A nanobody that is to hold 7,8-dihydroneopterin aldolase at this site faces a surface of mixed character. Acidic residues (D46, D49, D52, E62, D81, E86, E88) crowd around two basic ones, K55 and R59, while A50, L51, I82, F87 and L89 offer greasy patches in between. Part of the surface is helix and part is loop, and the loops expose backbone groups that can hydrogen-bond. The binder must therefore match charge, fill the greasy patches and satisfy the backbone, all at once.

The target sequence, whose residues are called "target" below, is: MDTIFIKGIRCQCIIGVYPWEQATTQTLVLDLECAADFSKAAQSDDLNDALDYQKITERIVEHAEASRVKLIETLITQLADILEQEFELNWLRLSLDKGAILQQAKHVGLIIERGSR

The starting nanobody, the first parent sequence, is: QVQLVESGGGVVQPGRSLRLSCAASGSISRIRAQGWYRQAPGKQRELVASIYILDGHKNYADSVKGRFTISRDNSKNTMYLQMNSLKPEDTAVYYCYAKISSRGGFGYRSDEDYWGQGTQVTVSS

Modelled complex:
Amino acid sequence: MDTIFIKGIRCQCIIGVYPWEQATTQTLVLDLECAADFSKAAQSDDLNDALDYQKITERIVEHAEASRVKLIETLITQLADILEQEFELNWLRLSLDKGAILQQAKHVGLIIERGSR
Amino acid sequence: QVQLVESGGGVVQPGRSLRLSCAASGSISRIRAQGWYRQAPGKQRELVASIYILDGHKNYADSVKGRFTISRDNSKNTMYLQMNSLKPEDTAVYYCYAKISSRGGFGYRSDEDYWGQGTQVTVSS
Repeated sequence: MDTIFIKGIRCQCIIGVYPWEQATTQTLVLDLECAADFSKAAQSDDLNDALDYQKITERIVEHAEASRVKLIETLITQLADILEQEFELNWLRLSLDKGAILQQAKHVGLIIERGSR
Repeated sequence: QVQLVESGGGVVQPGRSLRLSCAASGSISRIRAQGWYRQAPGKQRELVASIYILDGHKNYADSVKGRFTISRDNSKNTMYLQMNSLKPEDTAVYYCYAKISSRGGFGYRSDEDYWGQGTQVTVSS
């Protein structure tokens, strides 16, 4: 099954359990992969047969930037639910990268997977 | 198929309030967002307010922020627009709409929009 991706989605989010985290934005980076059969788009060369990358990206940013949840587990789960239900994707993998929040690690984040290929 | 039935329009004086309702029926399980557009004579239709079903995220046009409130009663599949501090500039036909989820995310017009018939709101002395 071929994969379509949108990587490097930057969101300015209020997230975290500490008061200072709730008082300022942090940049989260999200990557989306989804299973897709894009053979019709390749044959037709018609935007109406292509995945709407802009709409998916805008929805992710809109939810994430409006969120005030404390845990990235909560945020990524909510985003996966939105993507699965509003875009009816058969399979998706979503990663959320909070960056270097530990002295000994460059990146801390989550990956959630929904559906089946 | 989605049917949208609007109610609550009318004629009111400036500074007064109206509440619009939009009841949805039919194939409603795929509705991902609902909202209101308005169109004044000789002008283009403009977004007034919208609400996403799953997370409750709301959007408002700048001209109505602080005066209008969109809400939804999930048990009744009914959306509301509370319009306070009405101004003559708010005079328009108000249309309820619903957006249906994209099937597999494909197509730049992948959402199907369903529209009500419109209800007139007139704000005049």

All structures and binding effects described here are computed, not measured. Positions are counted straight along each chain, so they may differ from standard antibody numbering. CDR1, CDR2 and CDR3 are the nanobody's three variable loops.

What happens if the parent sequence takes two edits together, Y to K at position 52 in CDR2 and Y to H at position 108 in CDR3?

Prediction: the pair is expected to reduce affinity sharply, so the parent stays as it was. In the parent, binder Y52 rests against target R59 and E86, and binder Y108 lies against target D52. The new side chains cannot be placed reliably, so their contacts remain unknown. K52 gives up an aromatic ring and brings positive charge near R59, which may hurt, but the two edits are not separated here.

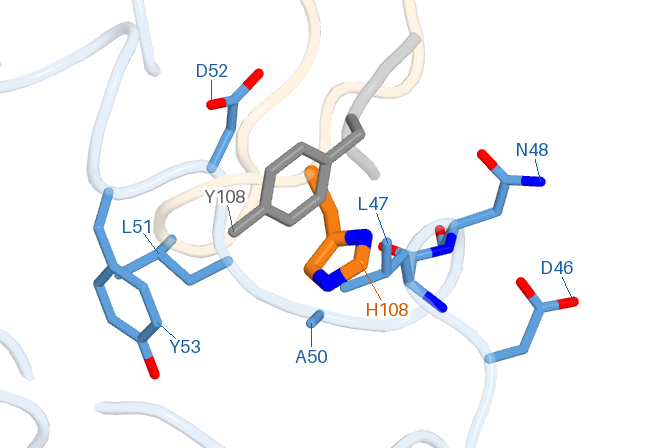
Y to H at position 108, with the old side chain in gray, the new one in orange and target residues D46, L47, N48, A50, L51, D52 and Y53 in blue, the variant being laid onto the earlier design's pose. Each close-up shows one of several predicted models, with close polar atoms joined by dashes; the text counts only contacts that most of the models share.

Position 32 in CDR1 holds an arginine. What does an edit from R to E at position 32 do?

Prediction: this variant is predicted to destabilize the complex severely, and R32 is kept. Binder R32 sits against target E86, at the end of a helix, where positive meets negative. Glutamate reverses that charge, so repulsion from E86 is the likely reason, although the model gives no dependable position for E32.

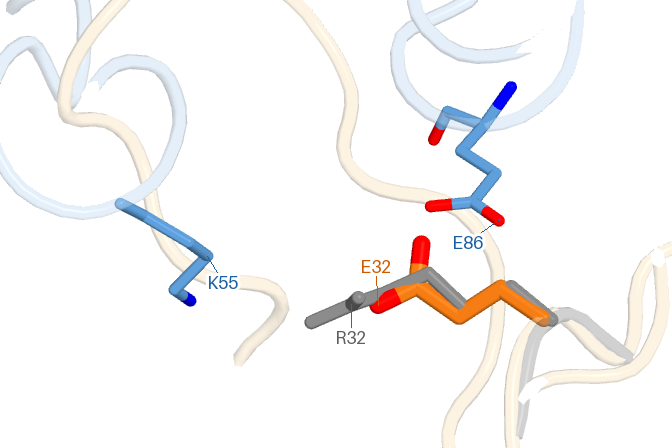
R to E at position 32, laid onto the earlier design's pose, with target residues K55 and E86.

Would a small, neutral, polar residue serve at position 52 in CDR2? The edit is Y to N at position 52.

Prediction: binding is far weaker in the model, and the parent keeps its tyrosine. Y52 spans two target helix residues of opposite charge, R59 and E86. Asparagine is shorter and has no aromatic ring, so it probably cannot cover the same surface; its own contacts are too uncertain to describe. The loss of the ring is common to both replacements tried here, lysine and asparagine.

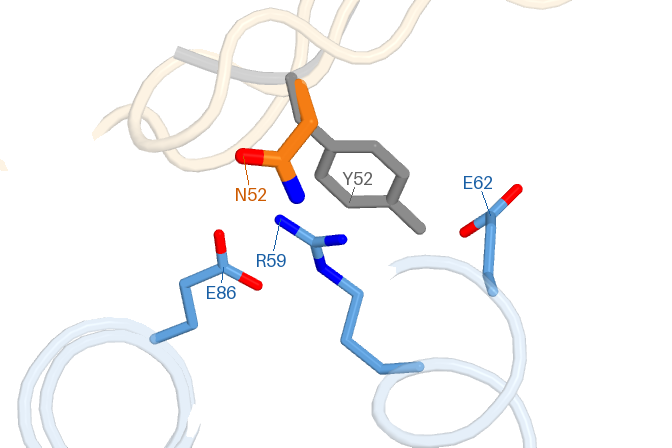
Y to N at position 52, laid onto the earlier design's pose, with target residues R59, E62 and E86.

Now consider CDR3, and an edit that removes a single hydroxyl group: S to A at position 101. Does the parent need that group?

Prediction: the variant is expected to enhance affinity, and it becomes the new parent sequence. Before the edit, binder S101 touches target E86 and hydrogen-bonds to target E88. Afterwards A101 lies against both glutamates without that hydrogen bond. Binder H57 and N59, in CDR2, also lose their modelled hydrogen bonds to target E62. Counting bonds would suggest a loss, so these contacts do not explain the gain.

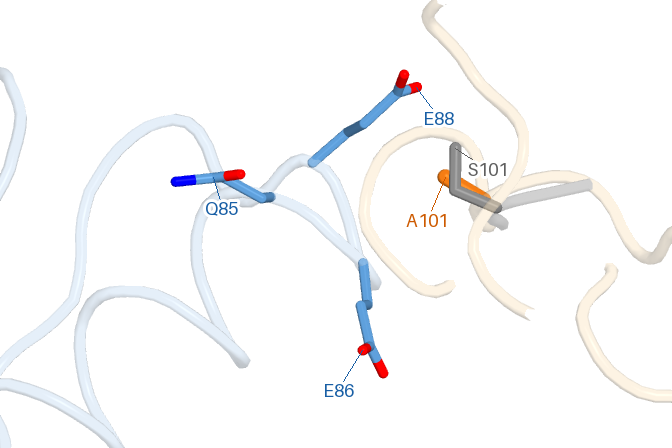
S to A at position 101, with target residues Q85, E86 and E88.

With A101 in place, two further CDR3 edits arrive together: S to Y at position 102 and F to I at position 106. How does the pair fare?

Prediction: binding is stronger, and both edits are carried forward. Binder S102 already pairs backbone to backbone with target E86 and touches target F87. Y102 keeps both and adds contact with target K55. At position 106, phenylalanine lies against target A36, A50 and L51, whereas isoleucine rests on D49 and A50. The larger aromatic surface of Y102 may help, but no variant tests either edit alone, so the credit stays shared.

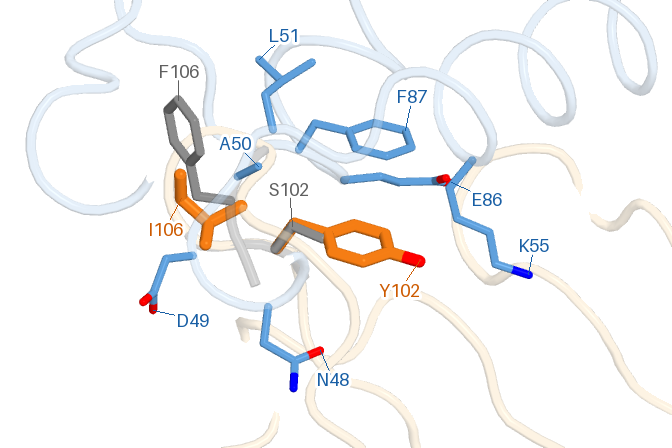
F to I at position 106 and S to Y at position 102, with target residues N48, D49, A50, L51, K55, E86 and F87.

The parent now carries A101, Y102 and I106. If CDR1 offers an aromatic ring in place of its arginine, with R to Y at position 32, what follows?

Prediction: the edit is expected to reduce affinity, and the parent is unchanged. Y32 still lies against target E86, but it is neutral where arginine is positive, so a lost charge attraction is a plausible cause. The modelled interface also shifts: binder Y102 loses its contacts with target K55, E86 and F87, while binder R109 gains contacts with target L47 and D52. Those new contacts do not rescue the variant.

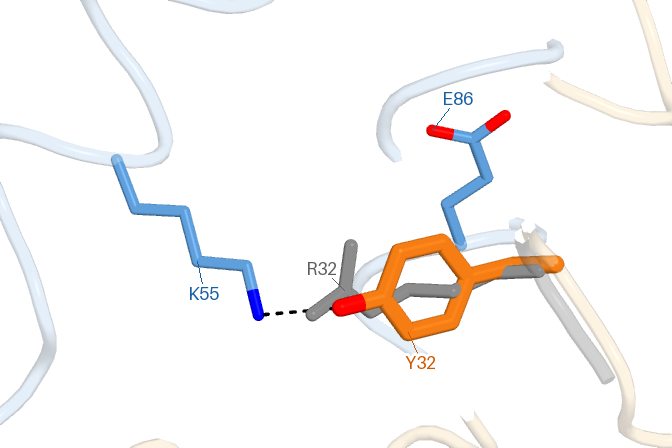
R to Y at position 32, with target residues K55 and E86.

Glycine has no side chain. What if CDR3 gains a greasy one, through G to I at position 105?

Prediction: this variant is predicted to destabilize the complex, and G105 remains. The parent's G105 makes backbone hydrogen bonds with target D52 and F87. I105 loses them and instead touches target L51 and L89. The greasy contact is real in the model, yet it probably does not repay the lost backbone pairing.

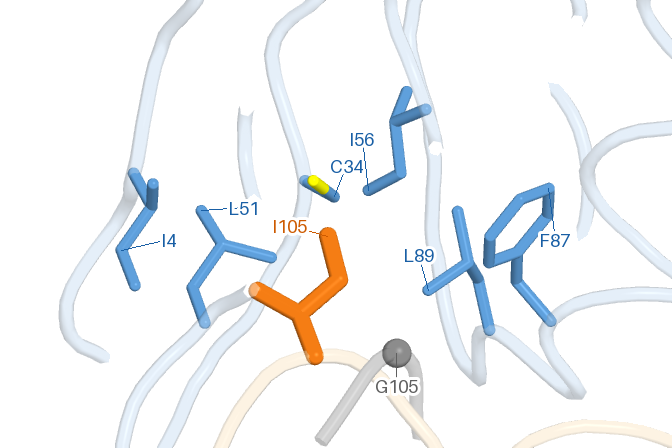
G to I at position 105, with target residues I4, C34, L51, I56, F87 and L89.

Can a change in CDR3 alter the effect of tyrosine in CDR1? This variant combines R to Y at position 32 with R to K at position 103.

Prediction: binding is weaker than in the parent, which is retained. Y32 again touches target E86 without arginine's positive charge. Binder R103 makes only slight contact with target F87 and E88, and K103 forms a hydrogen bond to E88 through its backbone. Since R to Y at position 32 is already unfavorable alone, it may account for the loss; what the lysine contributes is unresolved.

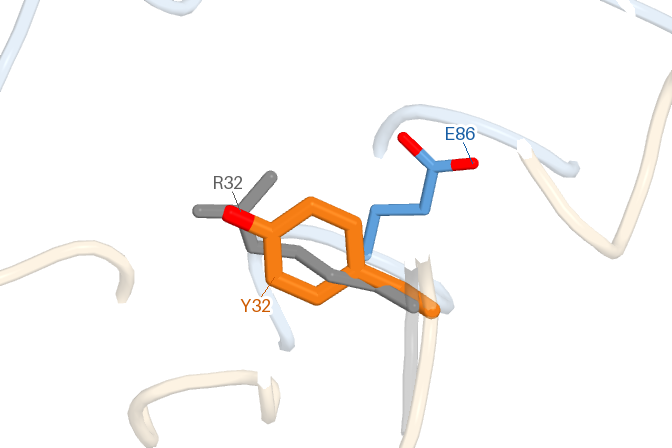
R to Y at position 32, from the variant that also carries R to K at position 103, with target residue E86.

Proline lacks the backbone N–H that other residues have. What happens when G to P at position 107 in CDR3 is paired with R to Y at position 32 in CDR1?

Prediction: the pair is expected to reduce affinity, so neither edit is adopted. Binder G107 shares a backbone hydrogen bond with target A50; P107 loses it and only grazes target L51 and F87. Binder I106 also leaves A50. At position 32, contact with target E86 persists but the positive charge is gone. The drop fits the earlier result for tyrosine there, so the proline's own share cannot be assigned.

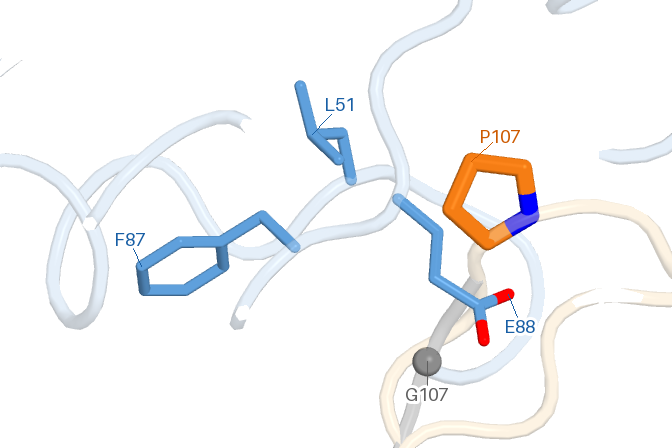
G to P at position 107, with the old binder laid onto the new pose and target residues L51, F87 and E88.

Aspartate and glutamate carry the same charge, but glutamate reaches further. Does that reach matter with D to E at position 111, late in CDR3?

Prediction: affinity is expected to stay about the same, and the parent keeps D111. Binder D111 has no steady contact with the target, and E111 merely comes near target K55. Opposite charges make that approach reasonable, but so light a touch probably adds little. Binder Y108 also picks up contact with target N48, again with no clear benefit.

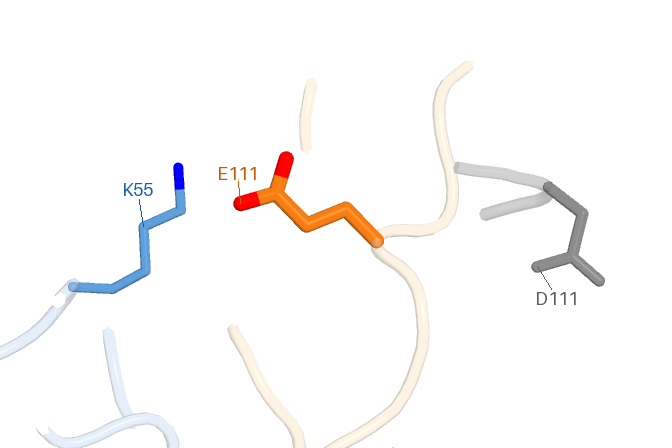
D to E at position 111, with the old binder laid onto the new pose and target residue K55.

Histidine is smaller than arginine and usually mostly neutral. How well does it fill the CDR1 position, as R to H at position 32?

Prediction: the complex is destabilized relative to the parent, and R32 stays. H32 keeps contact with target E86, so touching that residue is not sufficient by itself. Weaker positive charge is the likeliest common thread among glutamate, tyrosine and histidine here. Elsewhere, binder G105 loses its backbone bond with target D52 and I106 loses contact with A50.

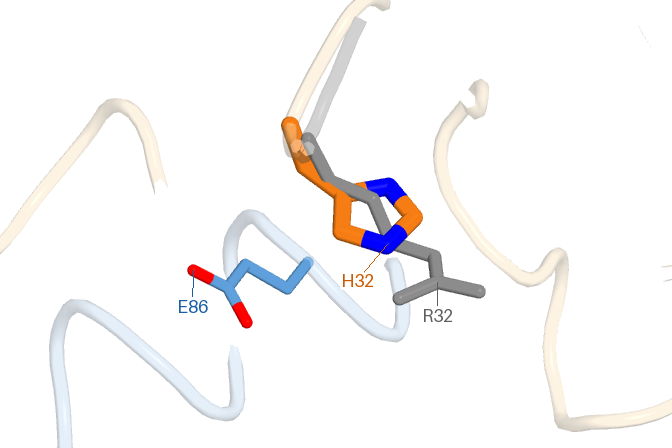
R to H at position 32, with target residue E86.

Two CDR3 glycines now receive small polar side chains together: G to N at position 105 and G to S at position 107. Can the loop accommodate them?

Prediction: binding is far weaker, and both glycines are kept for now. Binder G105 gives up backbone bonds with target D52 and F87, and N105 touches target A36 instead. Binder G107 loses its backbone bond with target A50, leaving S107 with only faint contacts. I106 also loses A50. The broken backbone pairing probably matters, but the pair does not show which edit costs more.

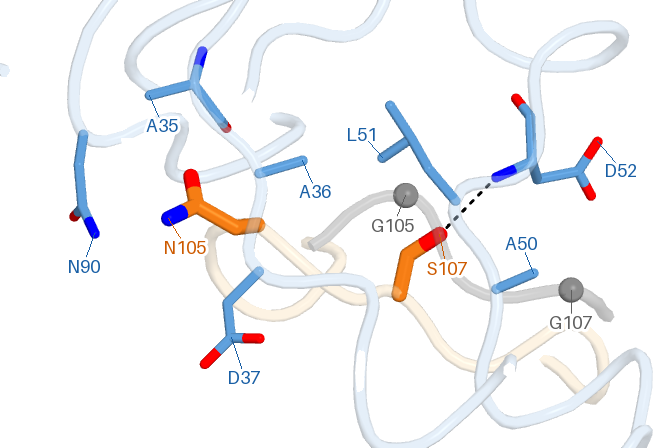
G to N at position 105 and G to S at position 107, with the old binder laid onto the new pose and target residues A35, A36, D37, A50, L51, D52 and N90.

Next door, what does an acidic side chain do in CDR3, with G to E at position 104?

Prediction: the edit is expected to reduce affinity greatly, and the parent is unchanged. Binder G104 pairs through its backbone with target F87. E104 loses that bond and lies only lightly near target E88 and N90, while I106 loses contact with D49. The missing backbone bond is a likely cause.

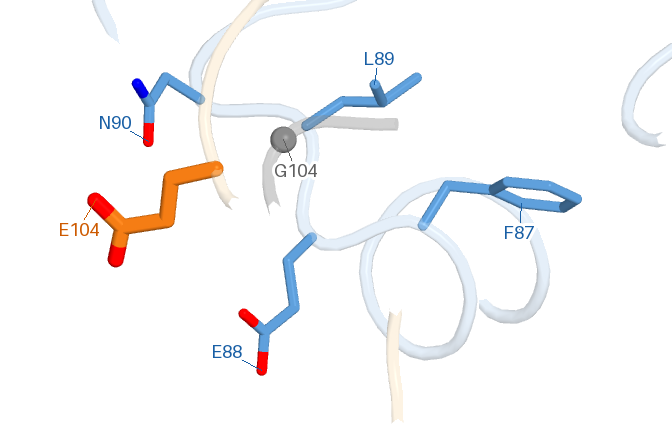
G to E at position 104, with target residues F87, E88, L89 and N90.

Is it the side chain itself that matters at this position? Try a greasy one: G to L at position 104.

Prediction: little change in binding is expected, and glycine is retained. L104 preserves the backbone hydrogen bond with target F87, which may be why this larger residue is tolerated. Binder Y52 also gains a hydrogen bond to target E62, without a clear improvement overall.

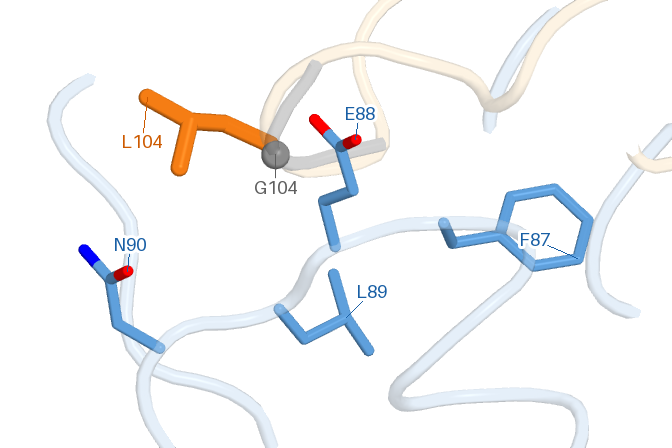
G to L at position 104, with target residues F87, E88, L89 and N90.

And if position 104 receives a residue that stiffens the backbone, through G to P at position 104?

Prediction: binding is weaker, so the parent holds. P104 loses the backbone bond with target F87 and only brushes E88. Its neighbor G105 also loses its backbone bonds with target D52 and F87, and I106 leaves D49. Binder R109 gains contact with target N48, which does not make up the difference. Across glutamate, leucine and proline, the tolerated edit is the one that keeps the F87 bond.

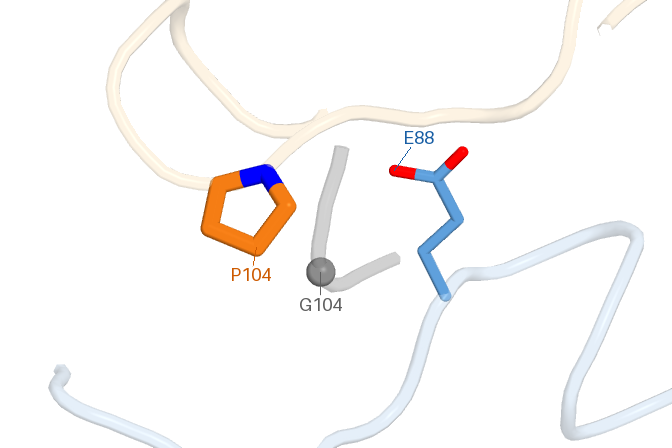
G to P at position 104, with the old binder laid onto the new pose and target residue E88.

Position 107 has so far been changed only alongside other edits. What does a long, neutral, polar side chain do there alone, as G to Q at position 107?

Prediction: this edit is predicted to stabilize the complex, and Q107 joins the parent sequence. The contacts give no obvious reason. Binder G107 had a backbone hydrogen bond with target A50; Q107 lacks it and only skims target N48. The backbone bond at this position is evidently not essential in the model.

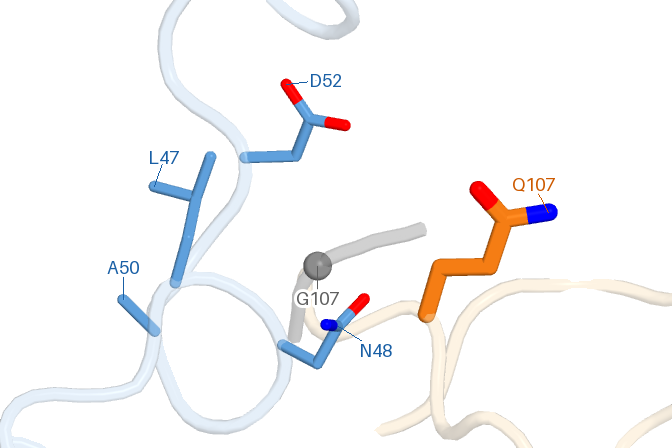
G to Q at position 107, with target residues L47, N48, A50 and D52.

With Q107 now present, does the parent respond differently to R to Y at position 32?

Prediction: no relief appears; the variant is expected to bind far more weakly, and R32 is kept. Y32 still rests against target E86, again without arginine's full positive charge, which remains the simplest explanation. Binder Y102, G104 and G105 lose backbone bonds with target E86, F87 and D52 respectively. A new salt bridge between binder D111 and target K55, and contact between binder I106 and target A36, do not offset the loss.

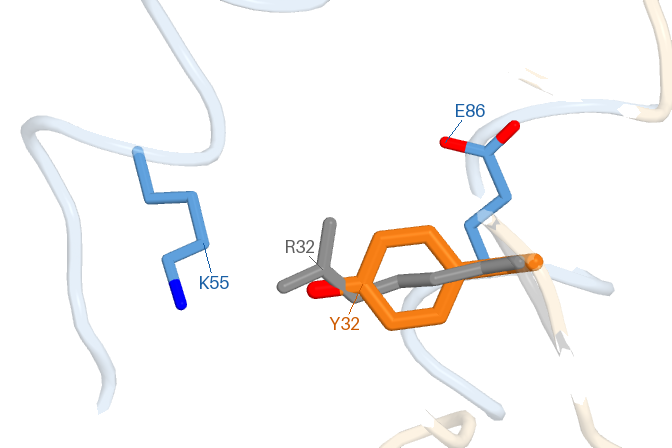
R to Y at position 32 in the parent carrying Q107, with target residues K55 and E86.

Finally, return to position 101 in CDR3. If removing a hydroxyl was one step, what does removing the methyl group do, with A to G at position 101?

Prediction: the edit destabilizes the modelled complex severely, and A101 stays. Alanine lies against target E86 and E88, while glycine barely reaches them. Losing even this small side chain probably leaves the contact poorly filled. Binder N59 also loses its hydrogen bond to target E62, and a new one from binder R32 to the backbone of target Q85 does not compensate.

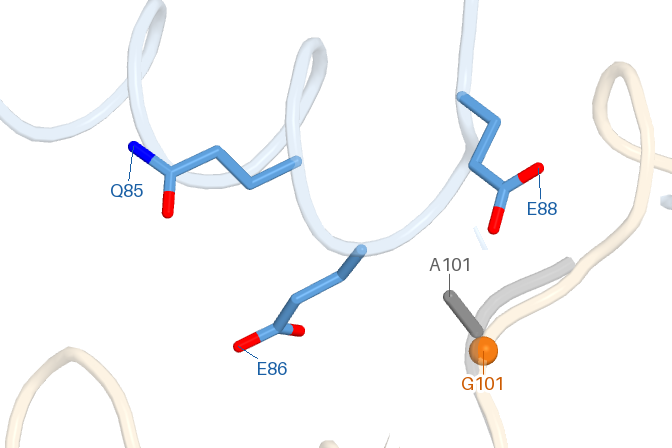
A to G at position 101, with target residues Q85, E86 and E88.

The best design overall is therefore the parent that entered this last comparison. It differs from the start by S to A at position 101, S to Y at 102, F to I at 106 and G to Q at 107, and its predicted binding is far stronger than that of the starting nanobody. Its sequence is: QVQLVESGGGVVQPGRSLRLSCAASGSISRIRAQGWYRQAPGKQRELVASIYILDGHKNYADSVKGRFTISRDNSKNTMYLQMNSLKPEDTAVYYCYAKIAYRGGIQYRSDEDYWGQGTQVTVSS

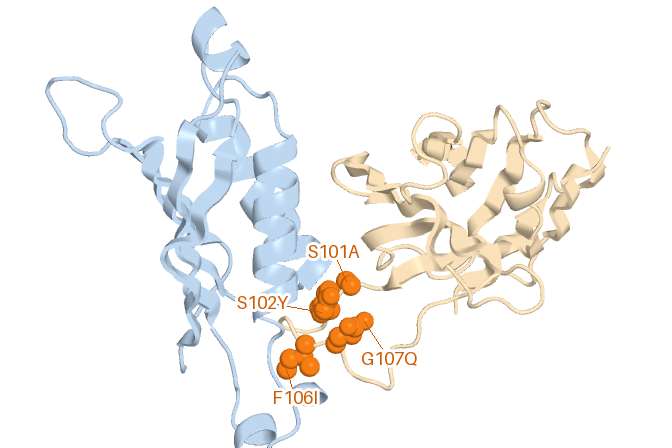
The whole final complex, with the target in pale blue, the binder in pale orange and the side chains that differ from the start as orange spheres.

What does this target want from a binder? In CDR1, the predictions favor a firmly positive side chain at position 32, facing target E86: glutamate, tyrosine and histidine all do worse than arginine. Nearby, binder R30 forms a salt bridge with target E88 in the final model, though no edit tests it.

In CDR2, position 52 favors the broad aromatic tyrosine over target R59 and E86. Asparagine is much worse alone, and lysine is much worse in a pair. Around it, binder D55 bridges to target R59, L54 covers D81, I82 and Q85, and N59 hydrogen-bonds to E62. These look useful in the model but are also untested.

In CDR3, position 101 favors a small nonpolar side chain: alanine is predicted to do better than serine and much better than glycine. Tyrosine at 102 and isoleucine at 106 are favored as a pair, with their separate shares unknown. Position 104 needs its backbone bond with target F87; leucine keeps it and is tolerated, while glutamate and proline lose it and do worse. Position 105 is best left as glycine, pairing with target D52 and F87, since isoleucine fails alone and asparagine fails in a pair.

Position 107 favors glutamine, for reasons the contacts do not reveal; proline and serine appear only in unfavorable pairs, so their own effects stay open. Above all, the predictions advise against placing negative charge opposite target E86, and against trading the backbone bonds at positions 104 and 105 for a few new side-chain contacts.